Substitutions in a minibinder against ribosomal protein bS6

The target is the small ribosomal subunit protein bS6 from Chloroflexota, possibly a single domain of it.

Target sequence: MKQYELVIVISPEVDQENSDKIINNLSTLVNSNEGTIEDWDRWGMRKLAYPINKFREGNYASSLINIDPAKVTTIEGNIRSNEDILRHLLTTKD

Starting minibinder: SSFKEVYEQLFPELIYVKLMLRKEYYETDDPEEKKELEELMKLFSNVKNFDKKELISALKRAKDFFKNHKEPYEIVKNIVKGFENN

Backbone model:
Amino acid sequence: MKQYELVIVISPEVDQENSDKIINNLSTLVNSNEGTIEDWDRWGMRKLAYPINKFREGNYASSLINIDPAKVTTIEGNIRSNEDILRHLLTTKD
Amino acid sequence: SSFKEVYEQLFPELIYVKLMLRKEYYETDDPEEKKELEELMKLFSNVKNFDKKELISALKRAKDFFKNHKEPYEIVKNIVKGFENN
Repeated sequence: MKQYELVIVISPEVDQENSDKIINNLSTLVNSNEGTIEDWDRWGMRKLAYPINKFREGNYASSLINIDPAKVTTIEGNIRSNEDILRHLLTTKD
Repeated sequence: SSFKEVYEQLFPELIYVKLMLRKEYYETDDPEEKKELEELMKLFSNVKNFDKKELISALKRAKDFFKNHKEPYEIVKNIVKGFENN
């Protein structure tokens, strides 16, 4: 088990209900891979320094995850397959 | 809009750069890269106290570090341009 920091940027076209679903699905994915995930910190809509898929802003959210390093590829694969997540970073916290 | 307002709207991009530096610090086996990353991570721990010129200079130093690191370089380069144009 190792602690990770996850940051995601959700497309501005996604409404609150579907943003909540994205976040909840990620939490469920982490839990189903025998990890734990802390409460999400939702920063709100922010400007992007450069356009991603033509969007100039996005909704930032971050959390801390405890998970086996061997499962990290599964988590990141799921994030990459979600077209509503414009950008992410998952990195060790230490 | 003042630089404070632009800074607040783009502050998450600074966090993103800090996390990219930390990720590389744990991934690289090159002791020269680790040494520069320690300096960069220390520099970026202070960015909230920087004026615009100091912030852009710090971002350019991070960009130069990533010069031969394909995807991180493109991300940081675009972030630098974003701050320069705001």

All structures and binding effects described here are computed, and only experiments could confirm them.

Trial 1 makes the substitution N78G in the binder's fourth helix, where Asn78 rests against the target's Tyr50. The mutant shows greatly enhanced predicted binding and becomes the template, the design on which further substitutions are made. Gly78 only grazes the target's Ala49, and the binder's Ile79 leaves Ala49 and Tyr50, while its Leu10 leaves Ala49. In the binder's first helix, however, Glu13 gains packing against the target's Tyr60, and Tyr16 reaches the target's Val7 and hydrogen-bonds to Arg87. Removing the side chain probably lets the binder settle into a position that suits this helix better.

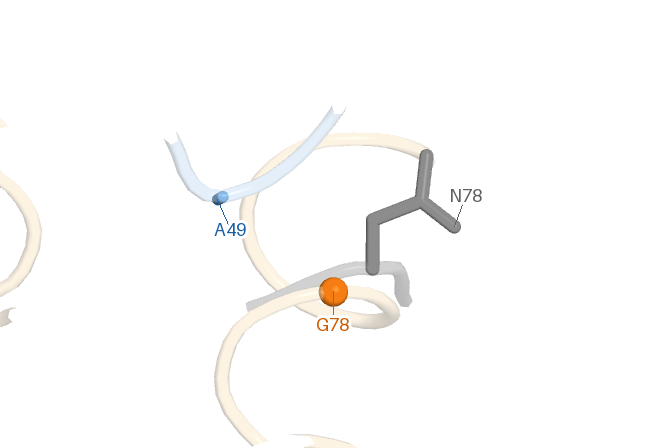
N78G near the target's Ala49, with the old side chain in gray, the new residue in orange and the target in blue. Throughout, dashed lines are the polar contacts of just the one model drawn; some don't hold up in repeat predictions, and the text doesn't count them.

Trial 2 combines R22Q and I75F. The binder's Arg22 forms a salt bridge with the target's Glu5, lies along Lys93 and hydrogen-bonds to the backbone of Thr92 and Lys93. Its Ile75 sits against the target's Tyr50 and Arg87. With both substitutions present, the binder's hold is expected to loosen greatly. No reliable bound arrangement emerges. Glutamine cannot form the salt bridge and phenylalanine may crowd its neighbors, so either could be responsible.

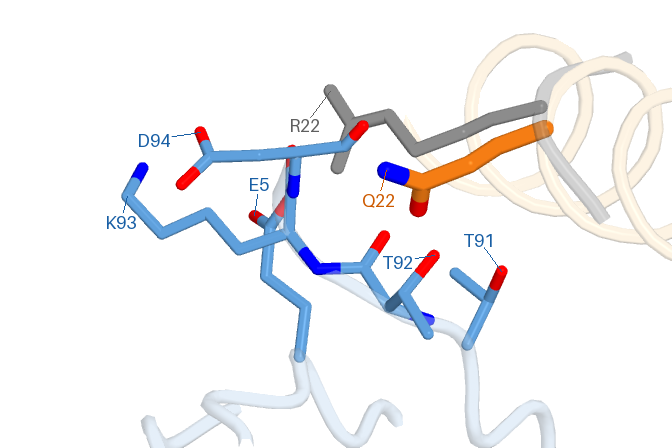
R22Q with the target's Glu5, Thr92 and Lys93.

Trial 3 makes Q9D in the first helix, where the binder's Gln9 hydrogen-bonds to the backbone of the target's Lys47. On this prediction, binding would be much weaker. The binder's placement becomes uncertain. Although the target's Arg46 and Lys47 might seem to invite an acid, aspartate is shorter than glutamine and has no side-chain hydrogen to donate, which may make it a poor partner for this stretch of backbone.

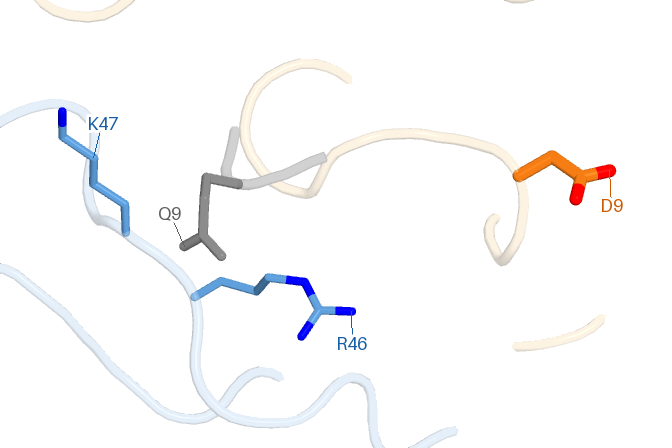
Q9D with the target's Arg46 and Lys47.

Trial 4 pairs L19M with I75P. The binder's Leu19 lies on the target's strand residues Glu5, Leu89 and Thr91, and its Ile75 meets Tyr50 and Arg87. The computed verdict on this variant is strongly destabilizing for binding. No well-defined complex is found. Proline may distort the fourth helix, and flexible methionine may fit less snugly than leucine, but the two effects cannot be separated.

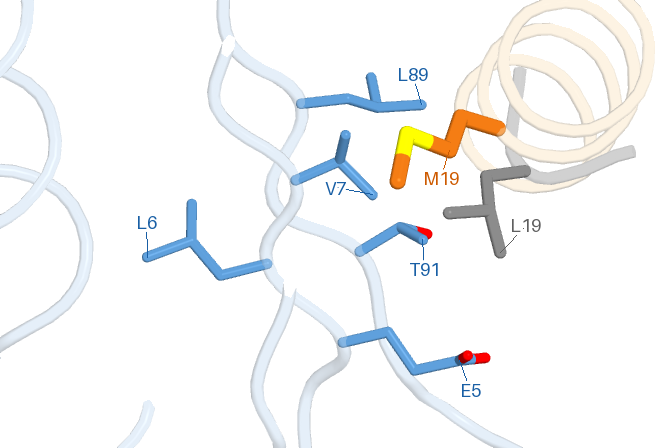
L19M with the target's Glu5, Leu89 and Thr91.

Trial 5 makes I75T alone, changing the binder residue that touches the target's Tyr50 and Arg87. Predicted binding is about preserved in the mutant, and the template keeps isoleucine. Thr75 hydrogen-bonds to Arg87, while the binder's Glu71 trades its packing against Tyr50 and Arg87 for a salt bridge to Arg87. The new polar interactions appear to offset the lost packing.

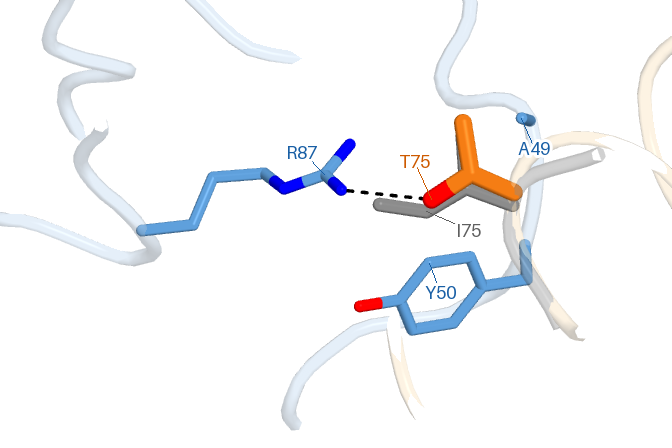
I75T with the target's Ala49, Tyr50 and Arg87.

Trial 6 makes E13R. The binder's Glu13 nestles against the target's Leu48, Ala49 and Tyr60, hydrogen-bonds to Tyr60 and the Ala49 backbone, and forms a salt bridge with Arg87. Provided arginine stands here, the modelled hold loosens sharply. The variant has no dependable binding position. A likely reason is that a longer, positive side chain now faces the target's Arg87 and cannot accept the hydrogen bonds that the carboxylate does.

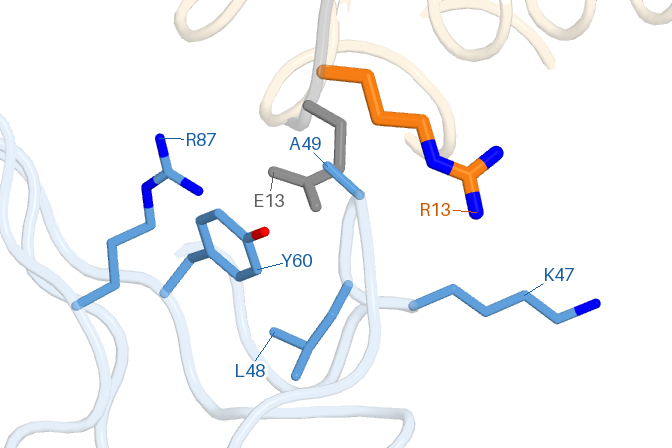
E13R with the target's Leu48, Ala49, Tyr60 and Arg87.

Trial 7 makes R22D, replacing the binder arginine that pairs with the target's Glu5 and reaches the backbone of Thr92 and Lys93. The prediction is that binding would be far weaker. The complex is left unresolved. Aspartate probably repels Glu5 and falls short of the backbone. Like the glutamine of trial 2, it lacks arginine's reach and positive charge, and here no second substitution clouds the result.

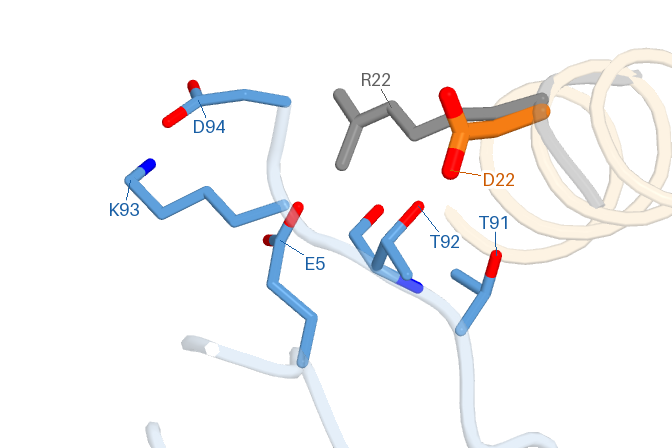
R22D with the target's Glu5, Thr92 and Lys93.

Trial 8 combines E8Q and G78D. Both binder positions make only glancing contact, Glu8 with the target's Arg46 and Gly78 with its Ala49. The pair is computed to be highly destabilizing for binding. No convincing docked structure results, and such light contacts do little to explain why. A side chain at position 78 may undo the fit gained in trial 1, though the loss of an acid near Arg46 could also matter.

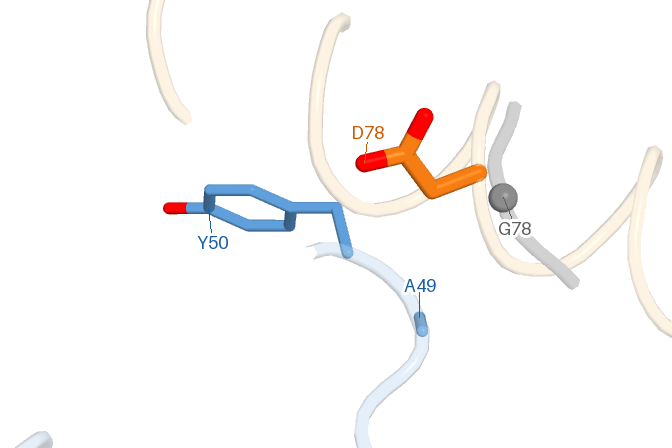
G78D with the target's Ala49 and Tyr50.

Trial 9 brings together P12D and G78M. The binder's Pro12 leans on the target's Arg46 and Tyr60, while its Gly78 skims Ala49. The mutant's predicted binding is greatly diminished. Its position on the target cannot be assigned with confidence. Aspartate may be costly to bury against Tyr60, and methionine may need room that is unavailable at position 78. As in trial 8, the accompanying substitution leaves the role of the glycine unsettled.

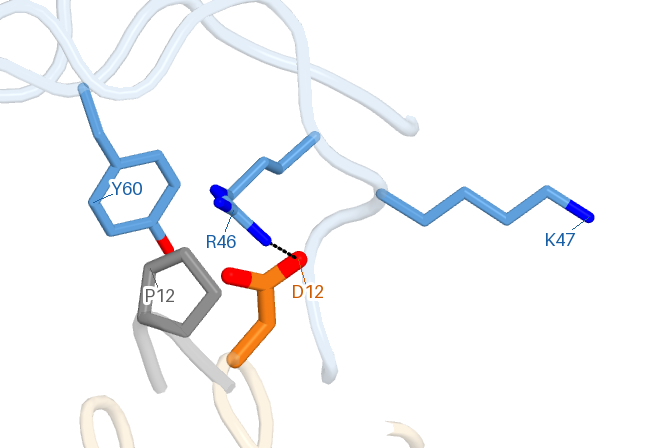
P12D with the target's Arg46, Lys47 and Tyr60.

Trial 10 makes E13D, shortening the binder acid that links the target's Ala49 backbone, Tyr60 and Arg87. With aspartate present, the hold is predicted to slacken severely. No trustworthy bound structure is obtained. Since the charge is unchanged, the site seems to demand exact geometry as well: a side chain shorter by one methylene group probably cannot reach all these partners at once.

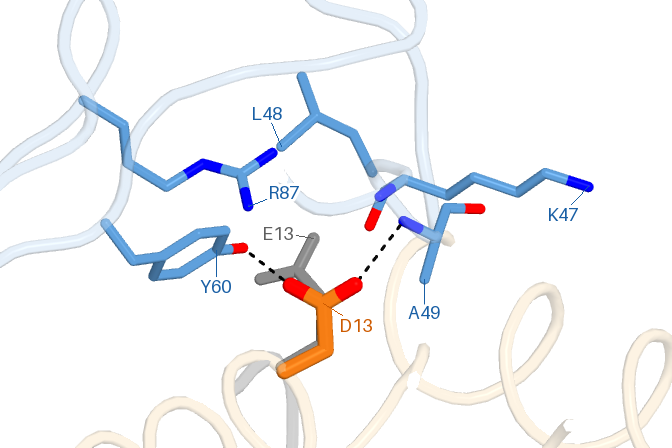
E13D with the target's Ala49, Tyr60 and Arg87.

Trial 11 makes Q9H at the binder glutamine that hydrogen-bonds to the backbone of the target's Lys47. On this prediction, binding would be weaker. His9 touches Lys47 without making that bond. The binder also loses the packing of Glu13 against the target's Tyr60 and of Glu71 against Tyr50. The rigid ring, like aspartate earlier, may adapt to this loop less well than a long, flexible amide.

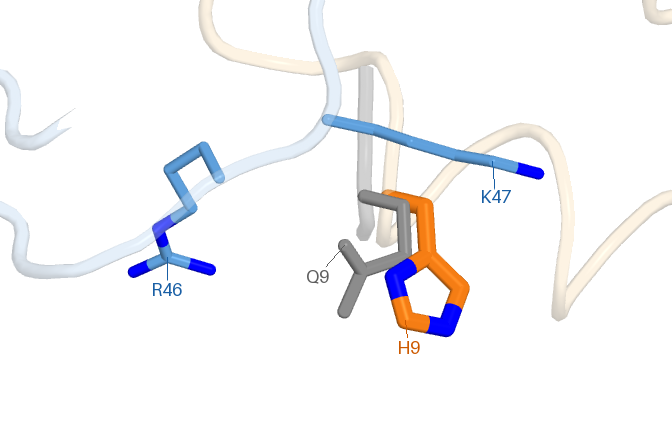
Q9H with the target's Arg46 and Lys47.

Trial 12 makes E74L in the fourth helix, where the binder's Glu74 lies against the target's Tyr50. The computed verdict is stabilizing for binding, and Leu74 joins Gly78 in the template. Leucine keeps the contact with Tyr50, and the binder's Glu8 gains a backbone hydrogen bond with the target's Arg46. A nonpolar side chain probably covers the aromatic ring more favorably than an acid, which must shed water to do so.

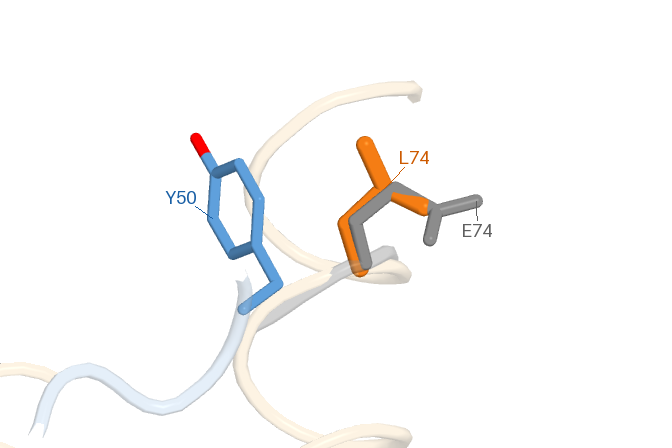
E74L with the target's Tyr50.

Trial 13 makes L19S, altering the binder residue that covers the target's Glu5, Leu89 and Thr91. Binding by the mutant is predicted to be much diminished. No settled binding mode appears. Serine is small and polar, and probably leaves a gap over the target's strands. Together with trial 4, this suggests a need for nonpolar bulk, perhaps of leucine's particular shape.

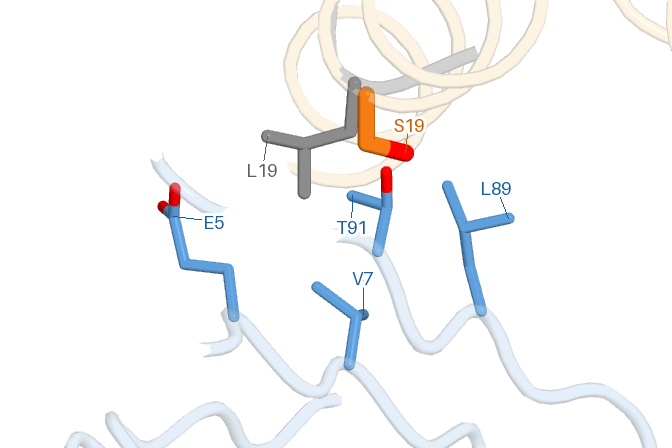
L19S with the target's Glu5, Val7, Leu89 and Thr91.

Trial 14 combines P12A and Y26H. In the current template, the binder's Pro12 touches the target's Trp43, Arg46 and Tyr60, and its Tyr26 lies against Asp94 and hydrogen-bonds to that residue's backbone. Provided both substitutions are present, the modelled hold tightens, and both enter the template. Ala12 keeps proline's partners, while His26 bonds to the target's Thr92 instead of Asp94. The binder's Met20 now meets the target's Leu89, and its Lys23 bonds to the Leu90 backbone.

In exchange, the binder's Glu8 and Gln9 lose their hydrogen bonds to the target's Arg46 and Lys47, so those bonds appear dispensable, and its Glu13 no longer packs against Tyr60. Alanine may regularize the first helix while staying small and nonpolar, and histidine may let that helix lie closer to the target. Neither can be credited alone.

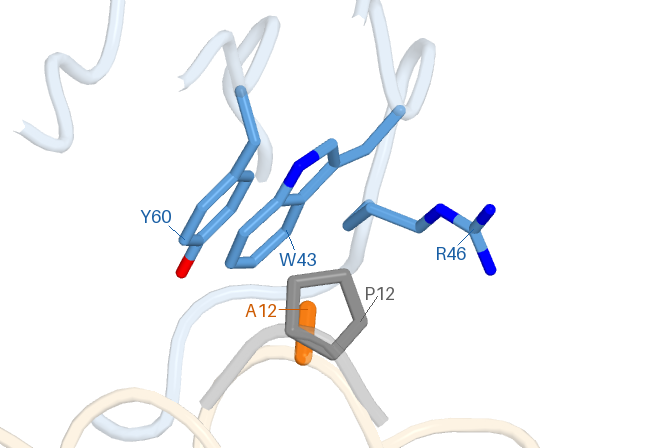
P12A with the target's Trp43, Arg46 and Tyr60.

Trial 15 makes K4E near the start of the first helix, where the binder's Lys4 has no lasting contact with the target. The prediction is that binding would be essentially no different, and the template stays as it is. Glu4 also finds no steady partner, so the reversed charge is probably too remote to matter.

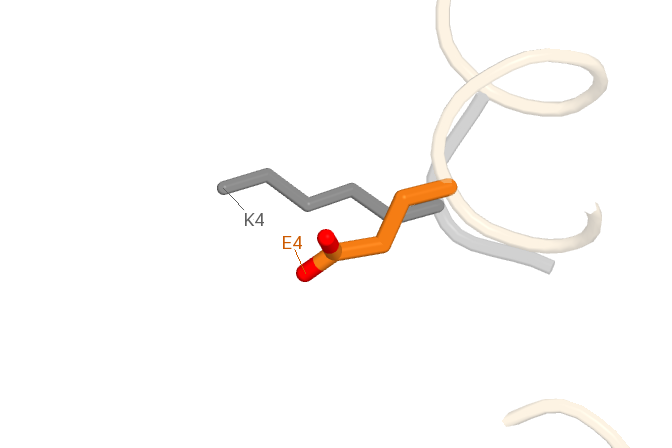
K4E, with no target residue near enough to be drawn.

Trial 16 pairs L10Y with S45A. The binder's Leu10 touches the target's Lys47, while its Ser45, in the second helix, has no persistent target contact. The variant is computed to be roughly neutral for binding and is not carried forward. Tyr10 keeps Lys47 and adds the target's Ala49, which the binder's Ile75 now also touches, and Ala45 stays off the interface. There seems to be room for a ring at position 10, but the added contact brings no evident benefit.

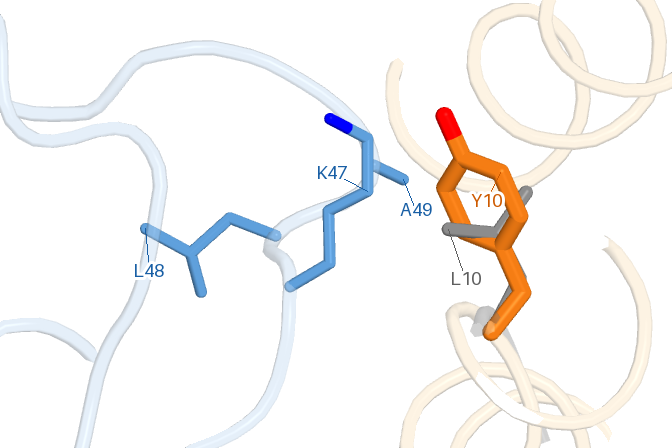
L10Y with the target's Lys47, Leu48 and Ala49.

Trial 17 makes E13W. The binder's Glu13 still sits against the target's Leu48 and Ala49 and bonds to the Ala49 backbone, Tyr60 and Arg87. Predicted binding is greatly diminished in the mutant. No credible placement is found. Tryptophan is bulky and uncharged, and like arginine and aspartate it presumably cannot put a carboxylate where these partners converge.

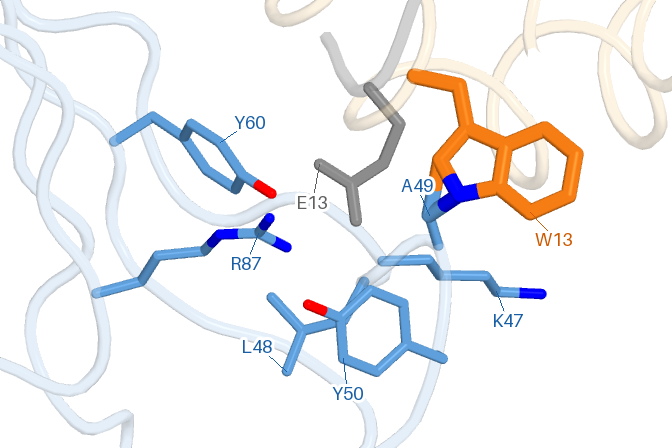
E13W with the target's Leu48, Ala49, Tyr60 and Arg87.

The best design overall is the template from trial 14, carrying P12A, Y26H, E74L and N78G. It has a well-defined modelled interface and is predicted to bind far better than the starting minibinder.

Final sequence: SSFKEVYEQLFAELIYVKLMLRKEYHETDDPEEKKELEELMKLFSNVKNFDKKELISALKRAKDFFKNHKEPYLIVKGIVKGFENN

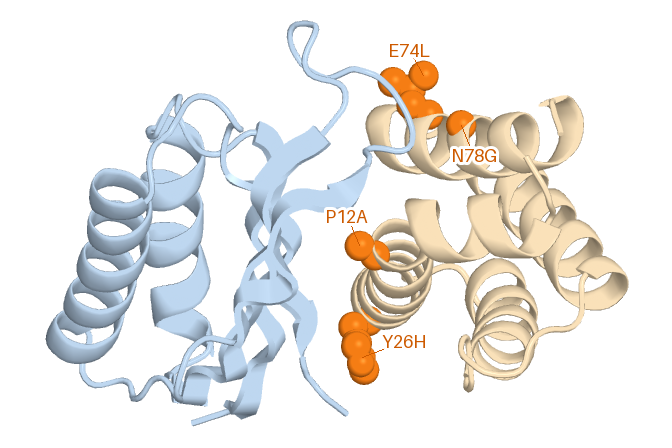
The final complex, with the target in pale blue, the binder in pale orange and the side chains that differ from the start as orange spheres.

Against this target, the predictions favor a first helix anchored at binder positions 13, 19 and 22. Position 13 calls for glutamate, with the charge and length to join the target's Ala49 backbone, Tyr60 and Arg87. Position 19 suits leucine over the target's Glu5 and Leu89, and position 22 suits arginine, reaching Glu5 and the backbone of Thr92 and Lys93. The binder's Tyr16, never varied, spans the target's Val7, Arg87 and Leu89. Glutamine is preferred at position 9, and alanine at 12 is favored in combination with histidine at 26.

On the binder's fourth helix, the predictions favor leucine at 74 against the target's Tyr50, either isoleucine or threonine at 75, and glycine at 78. Positions 4, 10 and 45 tolerate the substitutions tried. The changes to avoid are reversed charges at 13 or 22, a shorter or bulkier residue at 13, a small polar residue at 19, and aspartate or histidine at 9. Phenylalanine or proline at 75, aspartate at 12 and larger residues at 78 also warrant caution, although their poor predictions come only from paired substitutions.